Mutating a minibinder against CheW

The target is the bacterial chemotaxis protein CheW.

Target sequence: MTNEKQFVVFQLGKETYGIDIAKVWEIITMQPITKVPHTASFIEGIINLRGRVIPVLDLRKRFDLPATEYTRSTRIVVVEIEGNTLGMIVDGVSEVLRISSDIVEAPPPAITDVDSEYLEGVAKLEDRLIILLNLDKVLNKQEKQALEQMQ

Starting binder sequence: NNAEIRAQLFVLIYRFEKRPEYAEFFFDYYEDIREELEEPDEEIDELMDEFERLYDEYMALRELLNQ

Predicted structure:
Amino acid sequence: MTNEKQFVVFQLGKETYGIDIAKVWEIITMQPITKVPHTASFIEGIINLRGRVIPVLDLRKRFDLPATEYTRSTRIVVVEIEGNTLGMIVDGVSEVLRISSDIVEAPPPAITDVDSEYLEGVAKLEDRLIILLNLDKVLNKQEKQALEQMQ
Amino acid sequence: NNAEIRAQLFVLIYRFEKRPEYAEFFFDYYEDIREELEEPDEEIDELMDEFERLYDEYMALRELLNQ
């Protein structure tokens, strides 16, 4: 029991990703995004969530993945990273899975388009591969501070 | 779709159990989830019942402590 974690599973392009549910506040549909000048290219801007200003980033751009047009499945996953709330644009959210640490393997060097430094590991479930992101590592300290000032 | 609705309900329940003092925020989120729902299945019904039970228990406790 203590060796299982729950992951919110989502799509980015052709790949399936997961993040620790403990980081997630809610999953919302796309909302109008207000552009903020002079920000990194992966920062799409800000949204107003029930009166709260939240920066929104595009994980596809952060990971240098193809950024196709949004669809009806596109979602914003609202997360908290080191006390900062932000939205992450993903191609779709599919489920929450319980994943035992026993089935999490170190990421192979060439298995994904995403650098292994951003990963907790990789899990195989039901003939599919789930890439487990470590959200604390996706942004560097300067990027986290910049997003903090946008709130 | 129902897979996404189940994911939202799991997130809702998890966050409410950790931070019940945000009960009003989580109830608003719950109502948004219900508005998206078209054809609930048994698992969705069970998750909705679970949240409502947790919410009602918290609200009853809050009322008792205010006496």

All the structures and binding effects described here come from computation, and none has been measured.

Round 1 tries Y29F in the binder's second helix, and the result is a poorer predicted binder than the start. Tyr29 rests against the target's Glu26 and hydrogen bonds to the backbone of its Ile27. With phenylalanine, the binder cannot be placed reliably, so there are no new contacts to compare. The missing hydroxyl is the likely cause, and the start remains the working design.

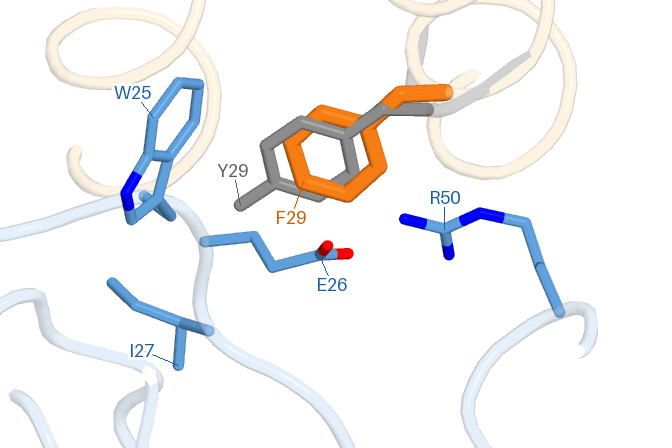
Y29F is shown with the old side chain in gray, the new one in orange, and target residues Trp25, Glu26, Ile27 and Arg50 in blue. Only one of the repeated predictions is pictured each time, with dashes for its possible hydrogen bonds; the text follows the consensus of the predictions, so the two can differ.

In round 2, F25Y on the same helix gives a far better predicted binder. Phe25 simply lies against the target's Glu26. Tyrosine keeps that contact, adds a hydrogen bond to Glu26 and also meets the target's Trp25. A ring tipped with a hydroxyl probably suits a spot where an acidic group sits beside an aromatic one. F25Y goes into the working design.

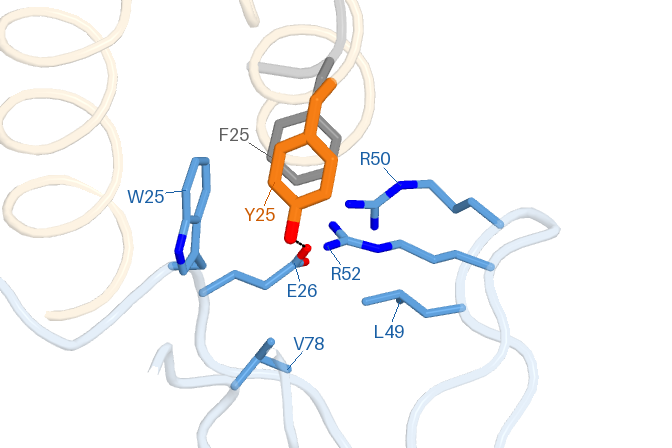
F25Y is shown among target residues including Trp25, Glu26, Arg50 and Arg52.

Round 3 puts Y22E in the loop between the binder's first two helices, and predicted binding is about the same. Tyr22 touches the target's Trp25, whereas glutamate forms a salt bridge with its Arg52. The binder's Tyr25 also picks up a contact with target Arg50. The gains may just offset the lost aromatic packing, and Tyr22 stays.

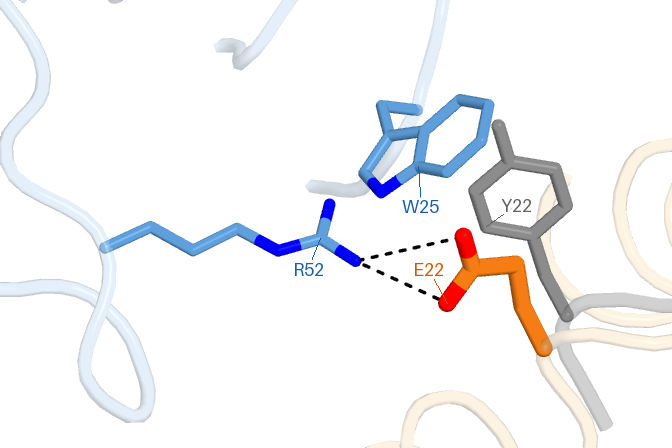
Y22E is shown with the target's Trp25 and Arg52.

D28Y, in the second helix, makes a poorer predicted binder in round 4. Asp28 sits against the target's Arg50, but the tyrosine finds no lasting partner. The binder's Tyr25 gives up its packing on target Trp25 and its hydrogen bond to Glu26, and bonds to Arg50 instead. Binder Gln8 loses contact with target Ile27, although binder Val11 gains one with Trp25. The bulky ring seems to unsettle a favorable arrangement, and it is not kept.

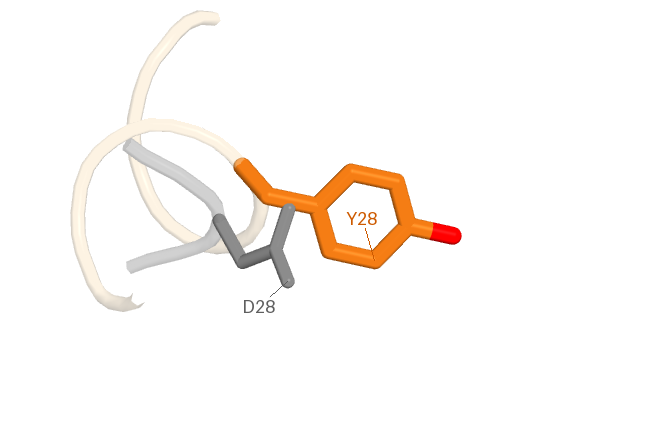
D28Y is shown with the old binder laid onto the new pose.

Round 5 moves to the first helix with Y14L, which is a poorer predicted binder than the working design. Tyr14 covers both Ile21 and Ala22 on a helical stretch of the target, while leucine reaches only Ile21. Leucine is hydrophobic enough for such a patch, so the shortfall probably lies in its reach and shape. Tyr14 is retained.

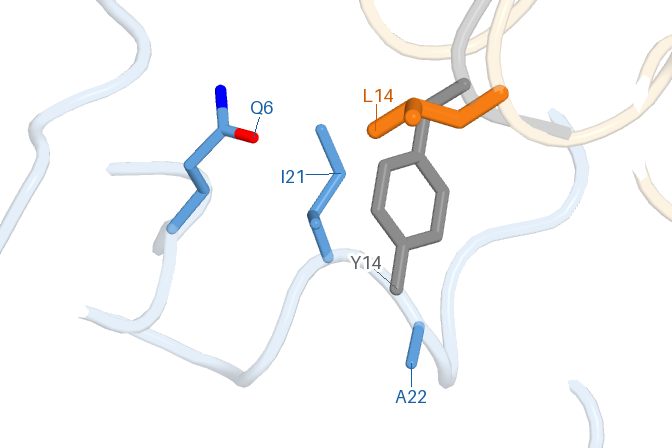
Y14L is shown beside target residues Gln6, Ile21 and Ala22.

With E4M in round 6, predicted binding hardly changes. Glu4, near the start of the binder's first helix, lies along the target's Arg75 and forms a salt bridge with it. Methionine preserves the packing without the charge pairing. This suggests the bridge adds little, as is common for ion pairs exposed to water. The working design keeps Glu4.

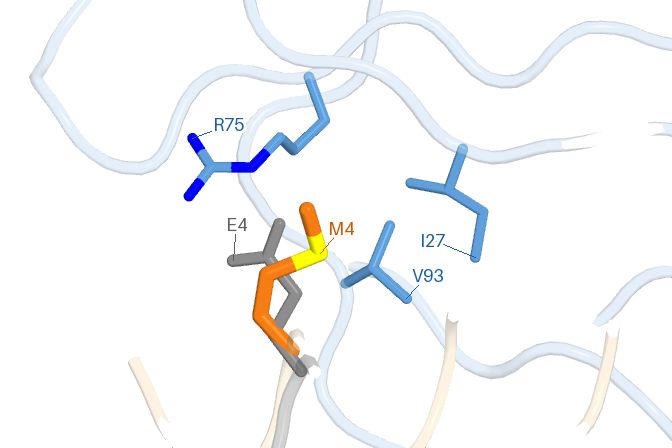
E4M is shown with Ile27, Arg75 and Val93 of the target.

Round 7 tests R19N in the binder's loop and yields a better predicted binder. Both arginine and asparagine touch the target's Trp25, but after the mutation the binder's Val11 reaches that tryptophan too. A shorter, neutral residue that is often comfortable in turns may let the loop and first helix settle around the ring. R19N is carried forward alongside F25Y.

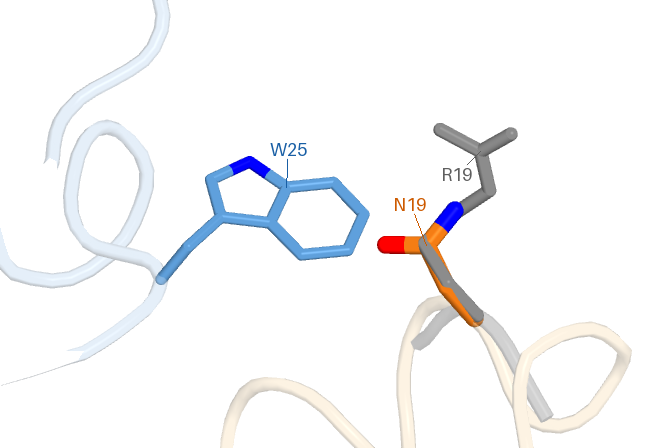
R19N is shown next to the target's Trp25.

In round 8, F26Y in the second helix produces a far poorer predicted binder. Either ring contacts the target's Trp25, but with tyrosine the binder's Val11 and Asn19 both lose touch with it, and binder Tyr25 loses a contact with target Arg52. The added hydroxyl gains no hydrogen bond to the target and may crowd the residues around the tryptophan. Phe26 stays.

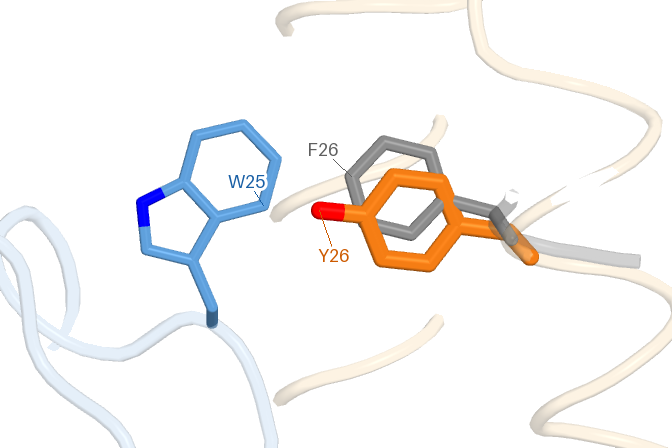
F26Y is shown with Trp25 of the target.

Round 9 brings R15Q in the first helix, and this variant is a better predicted binder. In the working design, Arg15 hydrogen bonds to the target backbone at Ile21, Ala22 and Val24 and leans on Trp25. Glutamine bonds to the same residues and rests against Val24 instead. A compact amide plausibly satisfies this backbone without the cost of confining a long, charged side chain. R15Q joins the working design.

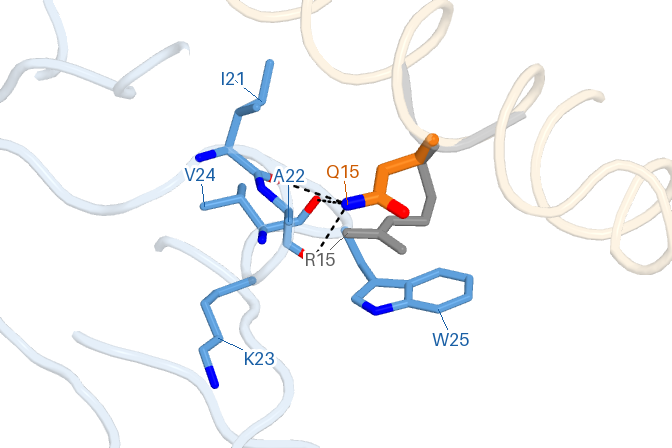
R15Q is shown along the target segment from Ile21 to Trp25.

Y29R, in round 10, is a far poorer predicted binder. Arginine keeps the tyrosine's contact with target Glu26 and its hydrogen bond to the Ile27 backbone, and even adds a salt bridge to Glu26. However, the binder's Val11, Tyr22 and Tyr25 all come away from the target's Trp25. The new charge pair apparently cannot pay for that lost packing, so Tyr29 remains.

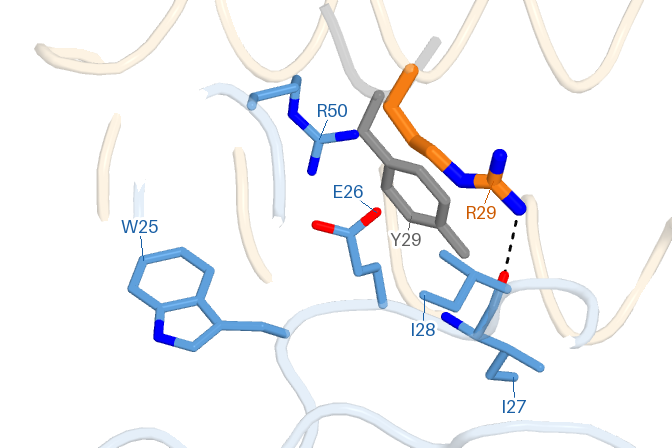
Y29R is shown with target residues including Trp25, Glu26, Ile27 and Arg50.

Round 11 tries D28E, which is neither a better nor a poorer predicted binder. Like aspartate, glutamate lies against the target's Arg50, and the longer side chain now makes a salt bridge with it. The cost of ordering a more flexible residue may cancel that attraction. Asp28 is left in place.

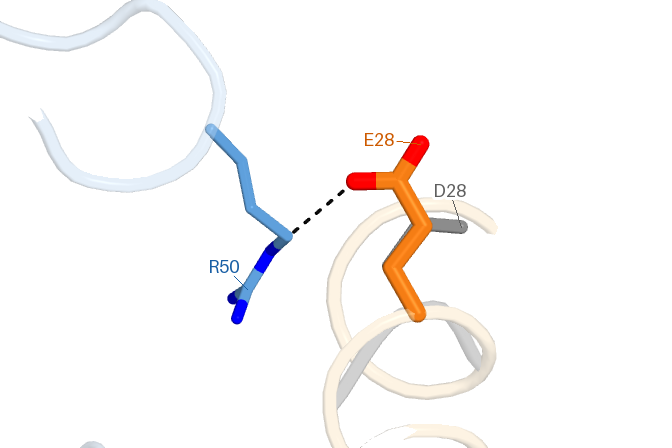
D28E is shown beside the target's Arg50.

A3L in round 12 leaves predicted binding essentially unchanged. Ala3, at the beginning of the binder's first helix, only grazes the target's Ser94, and leucine does no more. The position seems too peripheral for extra hydrophobic bulk to count, and the mutation is dropped.

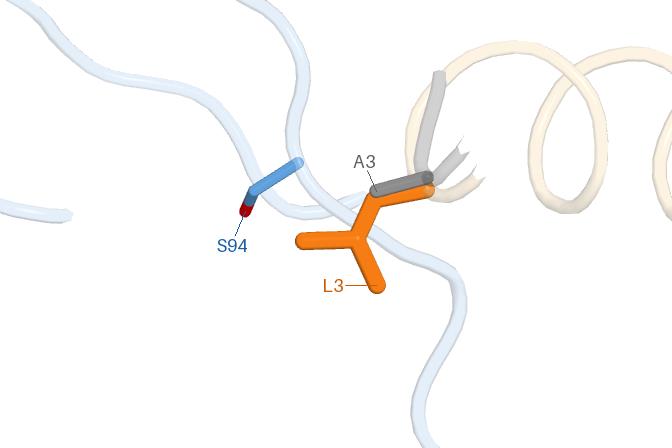
A3L is shown with Ser94 of the target.

In round 13, Y14F gives a comparable predicted binder. Phenylalanine spans the target's Ile21 and Ala22 just as tyrosine does. Set beside the leucine of round 5, this suggests that the broad ring matters at binder position 14 and the hydroxyl is dispensable. The working design continues with Tyr14.

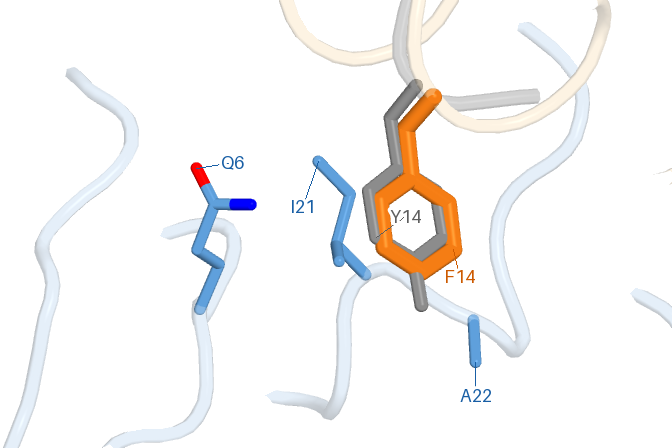
Y14F is shown near the target's Gln6, Ile21 and Ala22.

Round 14 places Q8R in the first helix, with little effect on predicted binding. Gln8 contacts the target's Ile27 in the working design. Arginine does so too and adds a hydrogen bond to that residue's backbone, but it brings a positive charge close to the target's Arg75. Bond and repulsion may balance out, and Gln8 stays.

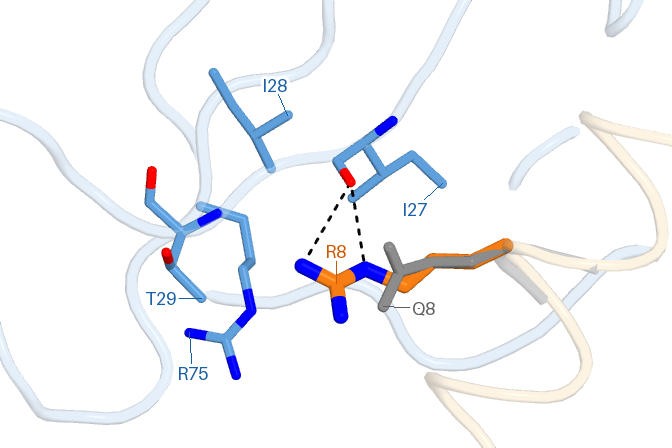
Q8R is shown with target residues Ile27, Ile28, Thr29 and Arg75.

F26Y returns in round 15, now on a design containing R15Q, and makes a poorer predicted binder. Tyrosine still touches the target's Trp25 as phenylalanine does, but the binder's Val11 and Asn19 again lose their hold on it. Seeing the same losses in two backgrounds strengthens the inference that a hydroxyl fits badly here. Phe26 is kept.

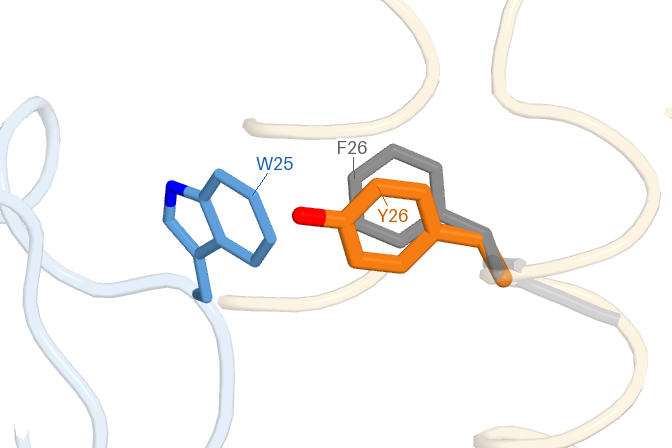
F26Y is shown alongside the target's Trp25.

Round 16 tests Y29L, and the outcome is a poorer predicted binder. Leucine maintains the contact with target Glu26, but its side chain cannot hydrogen bond to the Ile27 backbone as tyrosine's can. The binder's Asp28 also parts from target Arg50. Hydrophobic contact alone appears insufficient at this position, and the mutation is set aside.

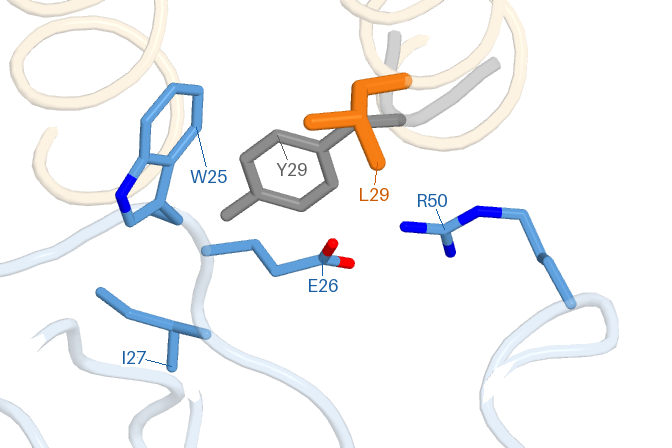
Y29L is shown with Trp25, Glu26, Ile27 and Arg50 of the target.

In round 17, Y22E is retried with R19N and R15Q present, and predicted binding stays level. This time glutamate preserves the tyrosine's contact with target Trp25 while forming the salt bridge to Arg52. The contacts do not explain why that brings no gain. Tyr22 remains in the working design.

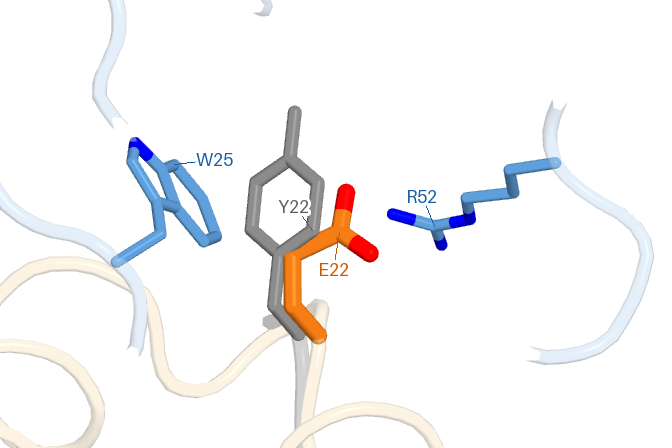
Y22E is shown near target residues Trp25 and Arg52.

E35D, in round 18, is about as good a predicted binder as the working design. Neither glutamate nor aspartate at this point in the binder's second helix has a persistent contact with the target. Shortening the side chain while keeping its charge presumably goes unnoticed at the interface, and Glu35 stays.

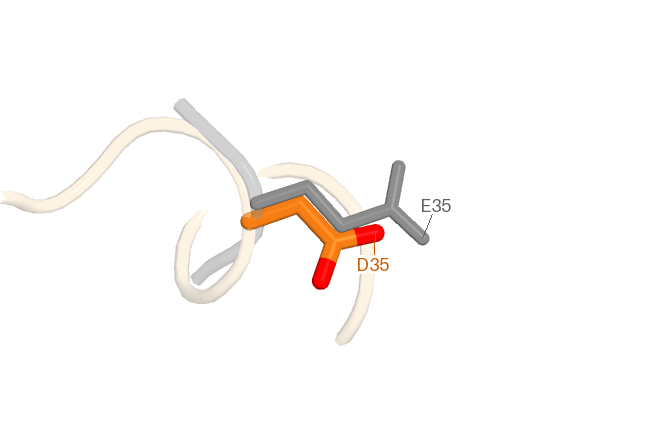
E35D is shown on the binder, with no target residue close enough to draw.

Round 19 tries Y22K and gives a similar predicted binder. Lysine lies against the target's Trp25 as tyrosine does, while the binder's Gln15 gains a contact with that ring and its Val11 loses one. Aromatic, acidic and basic residues all fare alike here, so this loop position looks tolerant. The mutation is not carried forward.

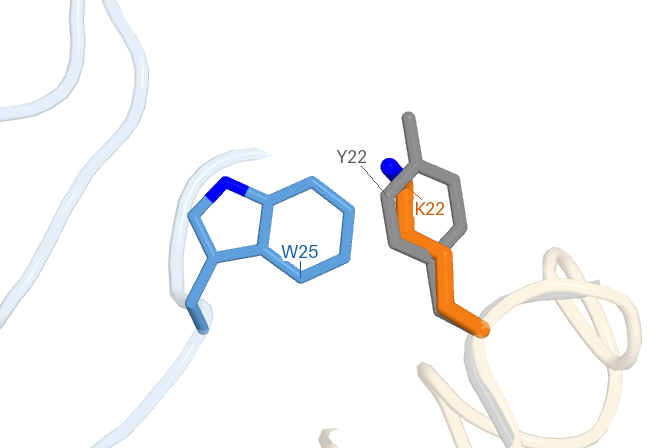
Y22K is shown next to Trp25 of the target.

The best design of the series carries R15Q+R19N+F25Y. It is a far better predicted binder than the start, and its interface is modelled with confidence.

Final binder sequence: NNAEIRAQLFVLIYQFEKNPEYAEYFFDYYEDIREELEEPDEEIDELMDEFERLYDEYMALRELLNQ

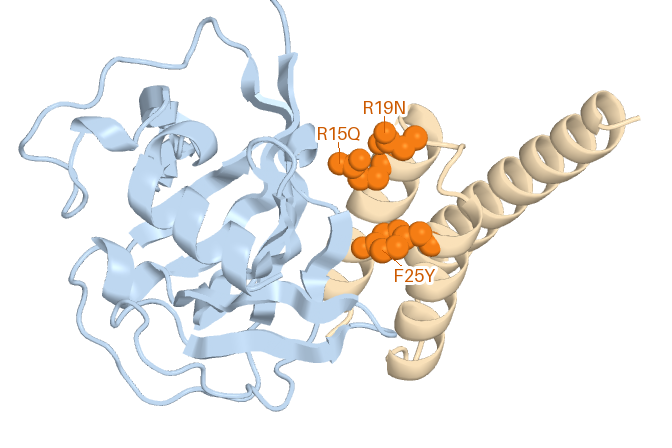
The whole final complex is shown with the target in pale blue, the binder in pale orange and the side chains of R15Q+R19N+F25Y as orange spheres.

The predictions favor a binder that surrounds the target's Trp25 and hydrogen bonds to the residues on either side of it. The binder's Val11, Asn19, Tyr22, Tyr25 and Phe26 supply the packing around that ring, with asparagine preferred to arginine at position 19. On the second helix, position 25 does far better with tyrosine than phenylalanine, probably through its bond to target Glu26, while position 26 prefers plain phenylalanine. Position 29 favors tyrosine over phenylalanine, leucine and arginine, which suggests it needs both a ring and a donor for the target's Ile27 backbone.

On the binder's first helix, the predictions favor an aromatic ring at position 14 to cover target Ile21 and Ala22, and a neutral glutamine at 15 to bond with the neighboring target backbone. Binder Ala7, Phe10 and Asp32 contact target Glu95, Val96 and Arg50 respectively, but their importance is untested. Binder positions 3, 4, 8, 22 and 35 accept the substitutions tried, and position 28 takes either acidic residue.

The changes to avoid in the binder are a hydroxyl on Phe26, a bulky ring at 28, leucine at 14 and the loss of Tyr29. Adding a salt bridge never improves predicted binding in this series, and the largest setbacks both come with lost packing around the target's Trp25, so that cluster is the first thing to check after any mutation.